# Fitting a nanobody to the helices of PrtN

A surface that mixes oily side chains with charged ones is awkward to bind. Covering the oily parts is usually favorable, but a charge buried along with them loses its water and needs a partner in return. The largely helical site on the pyocin activator protein PrtN posed this problem for a 120-residue nanobody.

Target sequence: MQTVATRPTAKQIRTEKMSKMPTETRLMLIHGNTHIPLETVAKEYLNLSPEVARRKANAQSLPWPVISADGNKKSPKFVSVSALAEWLDQIESKAKDEWAKVRN

Starting nanobody: QVQLVESGGGLVQAGGSLRLSCAASGSTDGINYMGWYRQAPGKQREVVATSIGGFSIRYADSVKGRFTISRDNDKNTVDLQMNNLKPEDTADYYCRASRLQSEDDTEDYWGQGTQVTVSS

Backbone model:
């Protein structure tokens, strides 16, 4: 007879569901919007000052597309949650390799 | 260049607590990964806790529920709160910081380490 697996607690179920939640959904919960100001994204996820973030956006050297409200270089700029989520998944995949300790 | 300085290590009795801090200085723009690693004498270095922009936080199974990583981007610091310490937590603790990118190699920076000794 196969041994009965222990039932997960409500907390364990909640933790498991959060760990499997799509990154885009998690970001929408955190930021409350489908588009996030450039300076906020750059500071939180790249640790860039606003000045450096704007310079890199103008040079198209950031890892995500930057959306301008009206195309003016001085207009407010945004990053979509979708683009940010895709990039974070790539970065987390790279960090997971180090976490798995497969390197010597 | 980025320099990392760890602090907060020391001798503590089992069941006690310590808080490690790592301060980054220099050209810190772009540092989006910070974490804590440890190496006990005669053993391989292992990851303890990591943070990507405060969003992706991971812990080794051996420290879950006891250790908490926290990050302050304004101060360029990452702390490790260690509670309910056990003798097997005895190790040199190292801070690591990186500029993780999707395509290119990372720039890795390591601190000099801070010793934690947990006595029974």
């Amino acid at each position: 007879m196969q041994t009965v697996a222990t039932r997960p607690t409500a907390k364990q179920i909640r933790t498991e569901k959060m760990s499997k939640m799509p990154t885009e959904t998690r970001l929408m919960l955190i930021h409350g919007n489908t588009h996030i100001p450039l300076e906020t994204v750059a500071k939180e996820y790249l640790n860039l000052s606003p000045e450096v973030a704007r310079r890199k956006a103008n040079a198209q050297s950031l890892p995500w597309p930057v959306i301008s409200a009206d195309g003016n270089k001085k207009s407010p700029k945004f990053v979509s949650v979708s683009a940010l989520a895709e990039w974070l998944d790539q970065i987390e995949s790279k960090a997971k390799d180090e976490w798995a300790k497969v390197r010597n | 260049q980025v320099q990392l300085v760890e602090s907060g290590g020391g001798l503590v009795q089992a069941g006690g607590s310590l808080r490690l801090s790592c301060a980054a200085s220099g050209s810190t723009d772009g540092i989006n990964y910070m974490g804590w690693y440890r190496q006990a004498p005669g053993k391989q270095r292992e990851v303890v806790a990591t943070s990507i922009g405060g969003f992706s936080i991971r812990y080794a199974d051996s420290v879950k529920g006891r250790f908490t990583i926290s990050r302050d981007n304004d101060k360029n610091t990452v702390d490790l709160q260690m509670n309910n310490l056990k003798p097997e937590d005895t190790a040199d603790y190292y801070c690591r910081a990186s500029r993780l990118q999707s395509e290119d190699d990372t720039e890795d920076y390591w601190g000099q380490g801070t010793q934690v000794t947990v006595s029974s």

All structures and changes in binding described here are predictions, and none was measured. Each variant was built on and compared with the parent, the best design up to that point. Residues are numbered sequentially along each chain, without an antibody numbering scheme, and every mutation is in the nanobody.

## Around the CDR1 and CDR2 loops

S98D placed an acid in CDR3, where the nanobody's Ser98 had no lasting contact with PrtN. Predicted binding stayed about the same. Asp98 found no steady partner either, so the charge probably had little to act on.

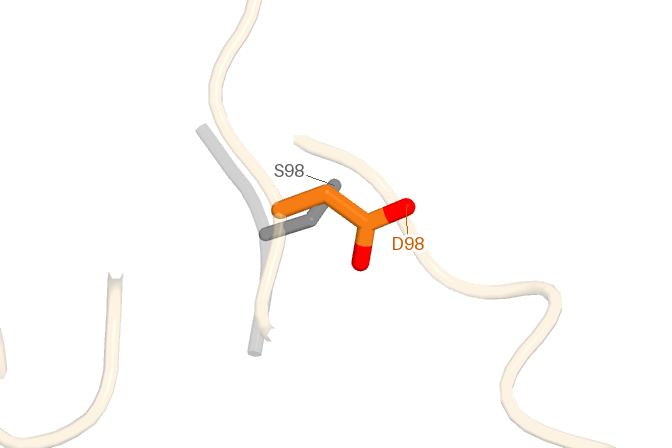
S98D, with no target residue near enough to draw; in the close-ups, old side chains are gray, new ones orange and target residues blue. These views use one predicted model apiece and draw its polar contacts as dashes; the description keeps to bonds found in a majority of the models.

N32S+G53E changed Asn32, which rested against the target's Leu46, and Gly53, which grazed its Glu44. The variant was predicted to bind far more weakly. No reliable pose emerged. A new acid beside Glu44 could have been repelled, and serine may have covered Leu46 less well, but the two effects cannot be separated.

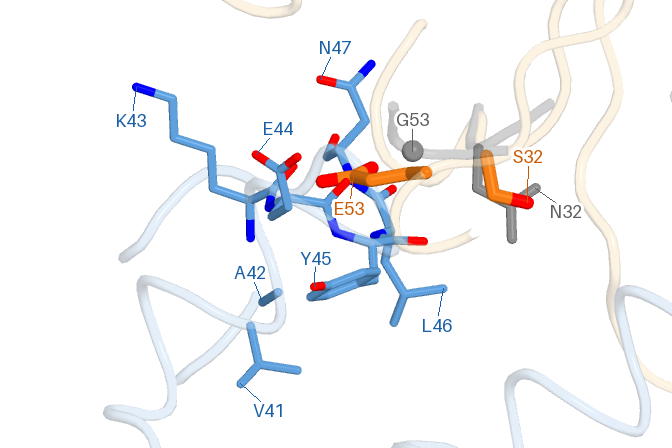
N32S+G53E laid onto the parent's pose, near target residues Lys43 to Asn47.

In T28N+F55Q, the original Thr28 made a backbone hydrogen bond to the target's Asn47, while Phe55 lay across target residues Thr23, Arg26, Leu27, Ile30, Tyr45 and Leu88. The pair left predicted binding essentially unchanged. Asn28 kept the bond, as a backbone interaction often allows. Gln55 still touched Ile30 and Tyr45 and made a backbone hydrogen bond to Arg26, which may have offset the missing ring.

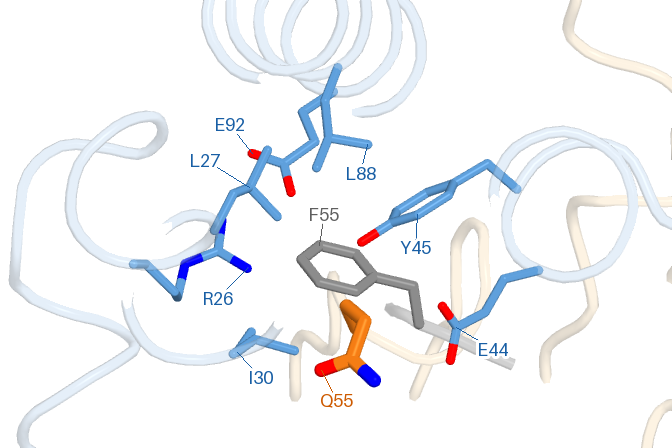
F55Q among target residues Arg26, Leu27, Ile30, Tyr45 and Leu88.

F55Q+Y59F removed the same ring and altered Tyr59, which only brushed the target's Trp99. Again, no clear change in binding was predicted. Gln55 stayed against Ile30 and Tyr45, and Phe59 had no steady contact. The pose shifted, costing CDR1 some backbone hydrogen bonds while Asn32 gained a bond to the backbone of the target's Tyr45.

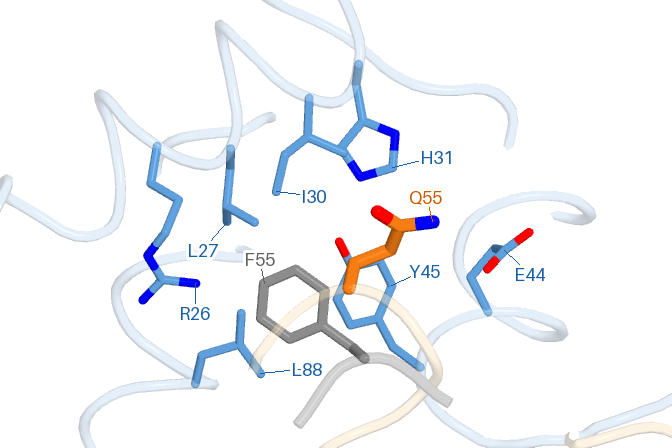
F55Q with target residues including Arg26, Ile30, Glu44 and Tyr45.

S56E+R96F replaced Ser56, hydrogen-bonded to the target's Glu92, and Arg96, in a salt bridge with its Glu98. This variant was predicted to bind more weakly, and its placement was uncertain. Either mutation could have been responsible, since one set an acid beside an acid and the other removed an acid's positive partner.

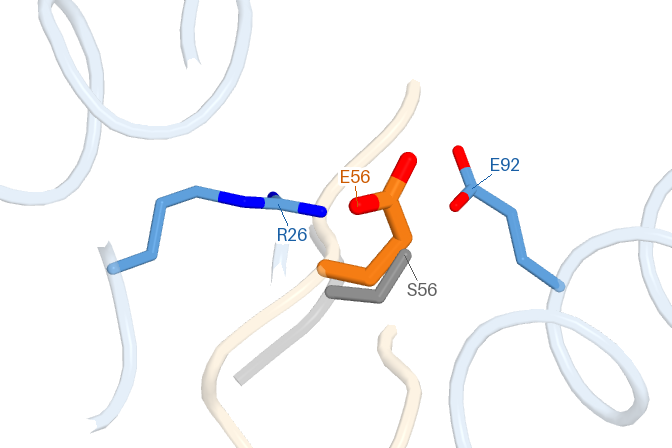
S56E near the target's Arg26 and Glu92.

Y33M exchanged a CDR1 tyrosine that made only glancing contact with the target's Ala95. Predicted binding held level. Met33 settled against nothing on PrtN, suggesting that the ring had contributed little.

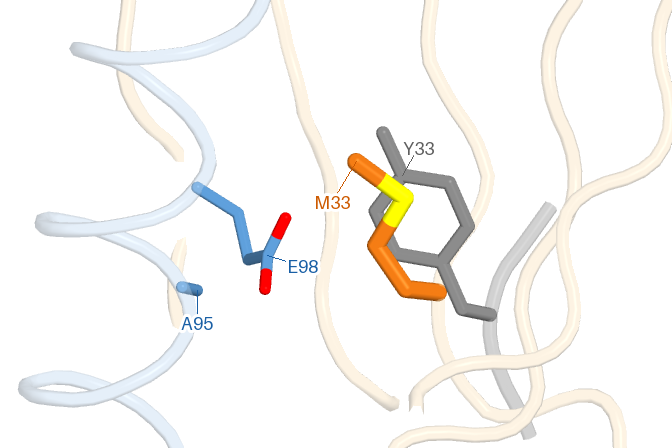
Y33M beside the target's Ala95 and Glu98.

G30S+F55I altered Gly30, whose backbone bonded to the backbones of the target's Leu46 and Asn47, along with Phe55 on its broad patch. Weaker binding was predicted, without a dependable pose. Because glutamine had been tolerated at 55, losing the ring alone is an unlikely explanation. Branched isoleucine may have fitted poorly, or the loop may have needed glycine's backbone freedom.

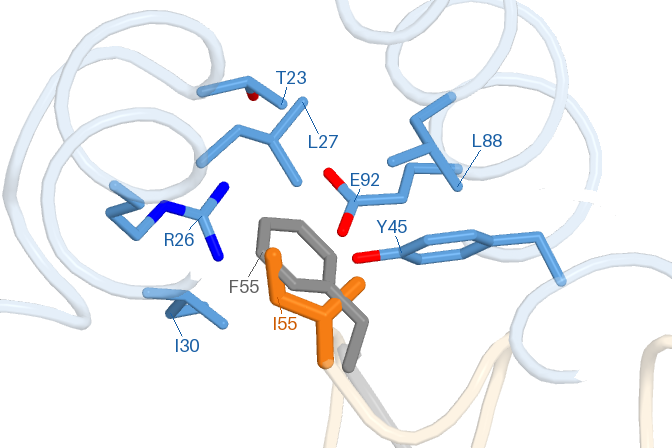
G30S+F55I, showing position 55 among target residues including Arg26, Leu27, Ile30 and Tyr45.

I31K put a charge in place of Ile31, which lightly touched the target's Leu46 and Asn47. This single mutation was predicted to weaken binding, and the complex could not be modelled with confidence. The old contacts were too slight to explain that. Perhaps isoleucine helped shape CDR1 in a way that lysine could not.

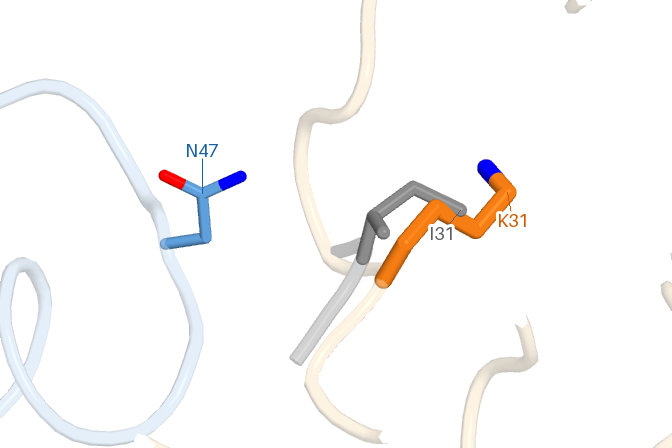
I31K next to the target's Asn47.

## Along the helix from Trp87 to Trp99

Y33R+I52F changed Tyr33, at the edge of the target's Ala95, and Ile52, which leaned on its Ile91. The variant was predicted to bind about as tightly as the parent. Arg33 formed a salt bridge with Glu98, and Phe52 reached Trp87, Leu88 and Ile91. Those gains may have been cancelled elsewhere, as the nanobody's Thr28 lost its bond to Asn47 and Thr50 its contact with Trp99.

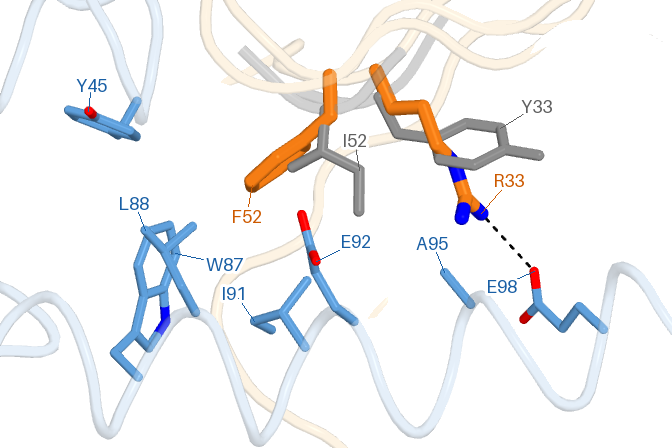
Y33R+I52F with target residues including Trp87, Leu88, Ile91 and Glu98.

F55D+T106E introduced acids at Phe55, on the patch around the target's Ile30 and Tyr45, and at Thr106, which skimmed its Lys94. The predicted effect was negligible. Asp55 made a salt bridge with Arg26 and a hydrogen bond to Tyr45, while Glu106 had no stable partner. As with glutamine, polar interactions seemed able to stand in for the ring. The starting design remained the parent.

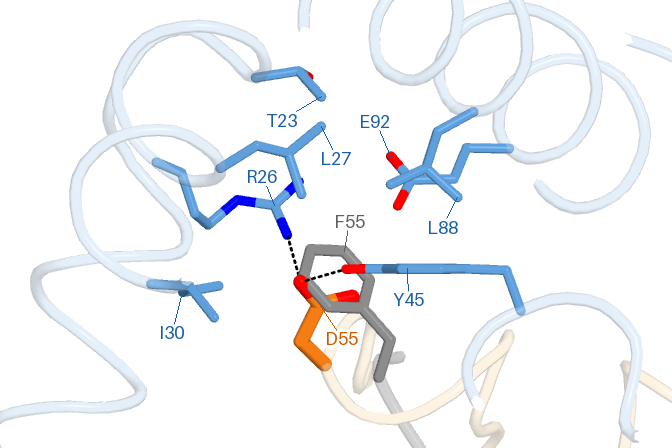
F55D among target residues including Arg26, Ile30 and Tyr45.

I31V+L100R trimmed Ile31, loosely touching the target's Leu46 and Asn47, and replaced Leu100, which sat against its Ile91. This variant was predicted to bind more tightly and became the parent. Val31 made a backbone hydrogen bond to Asn47, and Arg100 formed a salt bridge with Glu98. Arginine plausibly suited the spot because its long stem could still lie along Ile91 while its tip reached the acid. Neither mutation was tried alone, so the credit is shared.

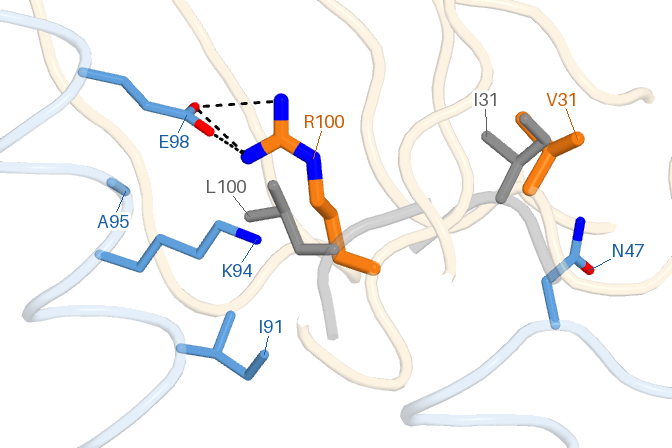
I31V+L100R with the target's Asn47, Ile91, Lys94, Ala95 and Glu98.

On that parent, S56F+E103P replaced Ser56, now resting against the target's Glu92, and Glu103, in faint contact with its Lys94. Tighter binding was predicted, and both mutations were carried forward. Phe56 covered Leu88 as well as Glu92, Pro103 met Gln90, and the nanobody's Arg58 gained a salt bridge to Glu92. Added nonpolar contact and a stiffer CDR3 are both reasonable explanations.

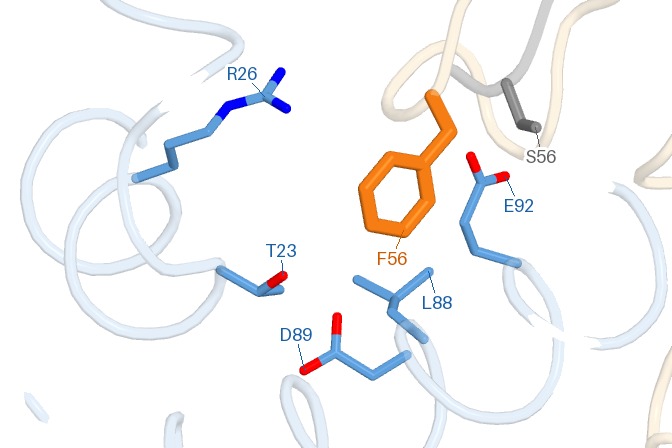
S56F near target residues including Arg26, Leu88 and Glu92.

S102W greatly enlarged Ser102, which in this parent just reached the target's Ile91. Predicted binding hardly moved, and the mutation was not kept. Trp102 lay against Leu62 and Pro63 in a target loop, while the nanobody's Asp29 lost contact with Leu48. The extra surface apparently brought no net benefit.

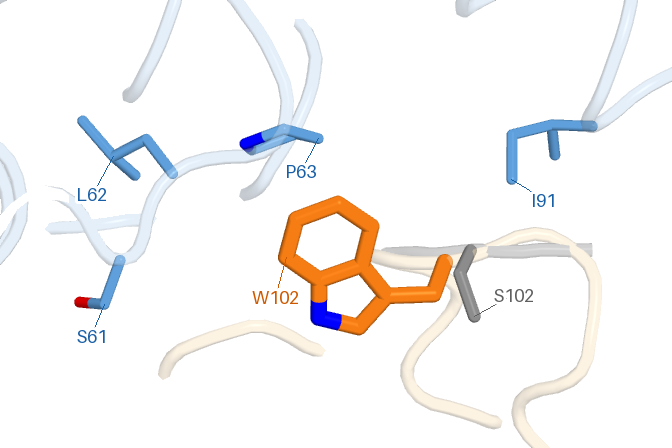
S102W beside the target's Ser61, Leu62, Pro63 and Ile91.

Y33I returned to the tyrosine at the fringe of the target's Ala95. The variant was predicted to bind more tightly, making it the new parent. Ile33 nestled against the target's Trp99, and framework residue Tyr37 both contacted that tryptophan and hydrogen-bonded to its backbone. The nanobody's Val47 and Arg58 let go of Trp99, so a compact, branched side chain may have allowed the ring to seat differently. Methionine and arginine had not made this contact at position 33, though they were tried on an earlier parent.

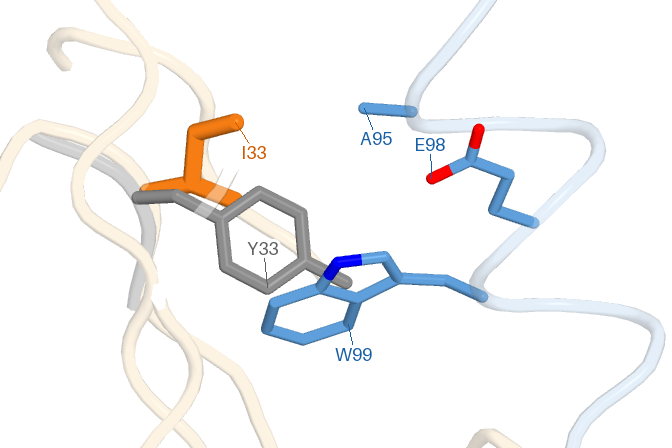
Y33I with the target's Ala95, Glu98 and Trp99.

## The flanks at Glu98 and Leu48

R100Y replaced the arginine that lay along the target's Ile91 and paired with its Glu98. The result was predicted to bind far more weakly and was set aside. Tyr100 touched Trp87, Ile91 and Lys94, but the salt bridge vanished and the pose shifted. Ile33's contact with Trp99, Tyr37's bond to its backbone and Gly30's bond to Leu46 were all lost. Leucine had held position 100 without a charge, so the bulky ring may have mattered alongside the missing salt bridge.

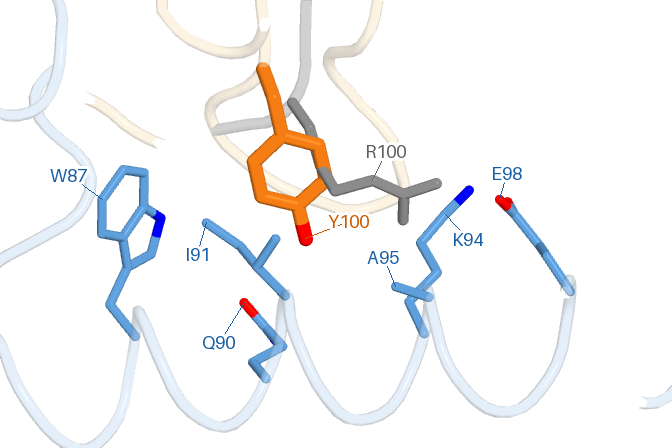
R100Y among target residues including Trp87, Ile91, Lys94 and Glu98.

D29T+S98F changed Asp29, which rested on the target's Leu48, and Ser98, now just within reach of its Trp99. Binding was predicted to weaken, so the parent stood. Thr29 only grazed Asn47 and Leu48, and Phe98 hardly met Glu98. The same interactions of Gly30, Ile33 and Tyr37 disappeared, suggesting that one or both mutations disturbed the wider fit.

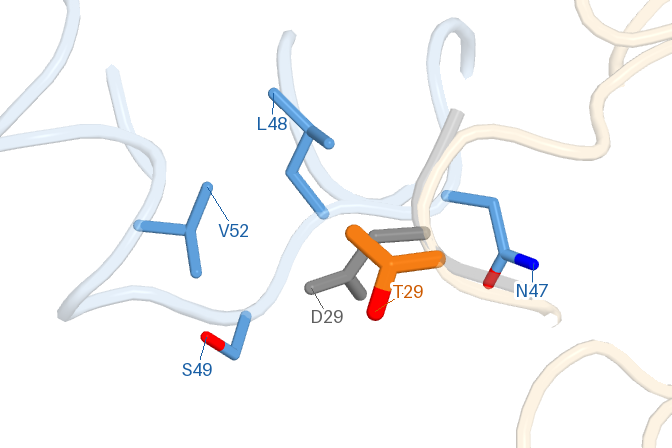
D29T near the target's Asn47, Leu48, Ser49 and Val52.

## The whole interface

The best design carried I31V+Y33I+S56F+L100R+E103P. It had a confidently modelled interface and was predicted to bind far more tightly than the starting nanobody.

Final nanobody: QVQLVESGGGLVQAGGSLRLSCAASGSTDGVNIMGWYRQAPGKQREVVATSIGGFFIRYADSVKGRFTISRDNDKNTVDLQMNNLKPEDTADYYCRASRRQSPDDTEDYWGQGTQVTVSS

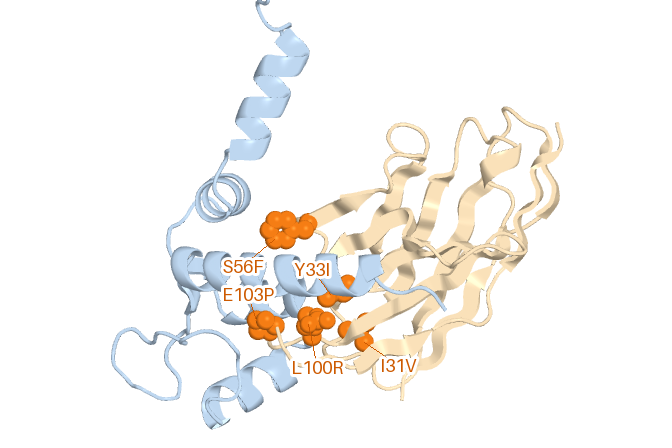
The final complex, with PrtN pale blue, the nanobody pale orange and the side chains that differ from the start as orange spheres.

The predictions favor a binder that follows the target's Trp87-to-Trp99 helix while holding its Tyr45-to-Leu48 stretch, largely through backbone hydrogen bonds from CDR1. For that loop, they support keeping Asp29, Gly30 and Asn32, with a small nonpolar residue such as valine at 31.

Along the helix, they favor compact isoleucine at binder position 33, joining Tyr37 around the target's Trp99, and a long positive side chain at 100 that spans Ile91 and Glu98. Phenylalanine at 56 over Leu88 and proline at 103 against Gln90 and Ile91 were favored as a pair. Position 55 appeared more forgiving, accepting a ring or a polar residue near Arg26 and Tyr45.

The clearest things to avoid are lysine at 31 and tyrosine at 100. Acids facing the target's Glu44 or Glu92 are also suspect, although each was tried only alongside another mutation. Extra contact was no guarantee of tighter predicted binding, particularly when the hold on Trp99 or the Leu46 region slipped in exchange.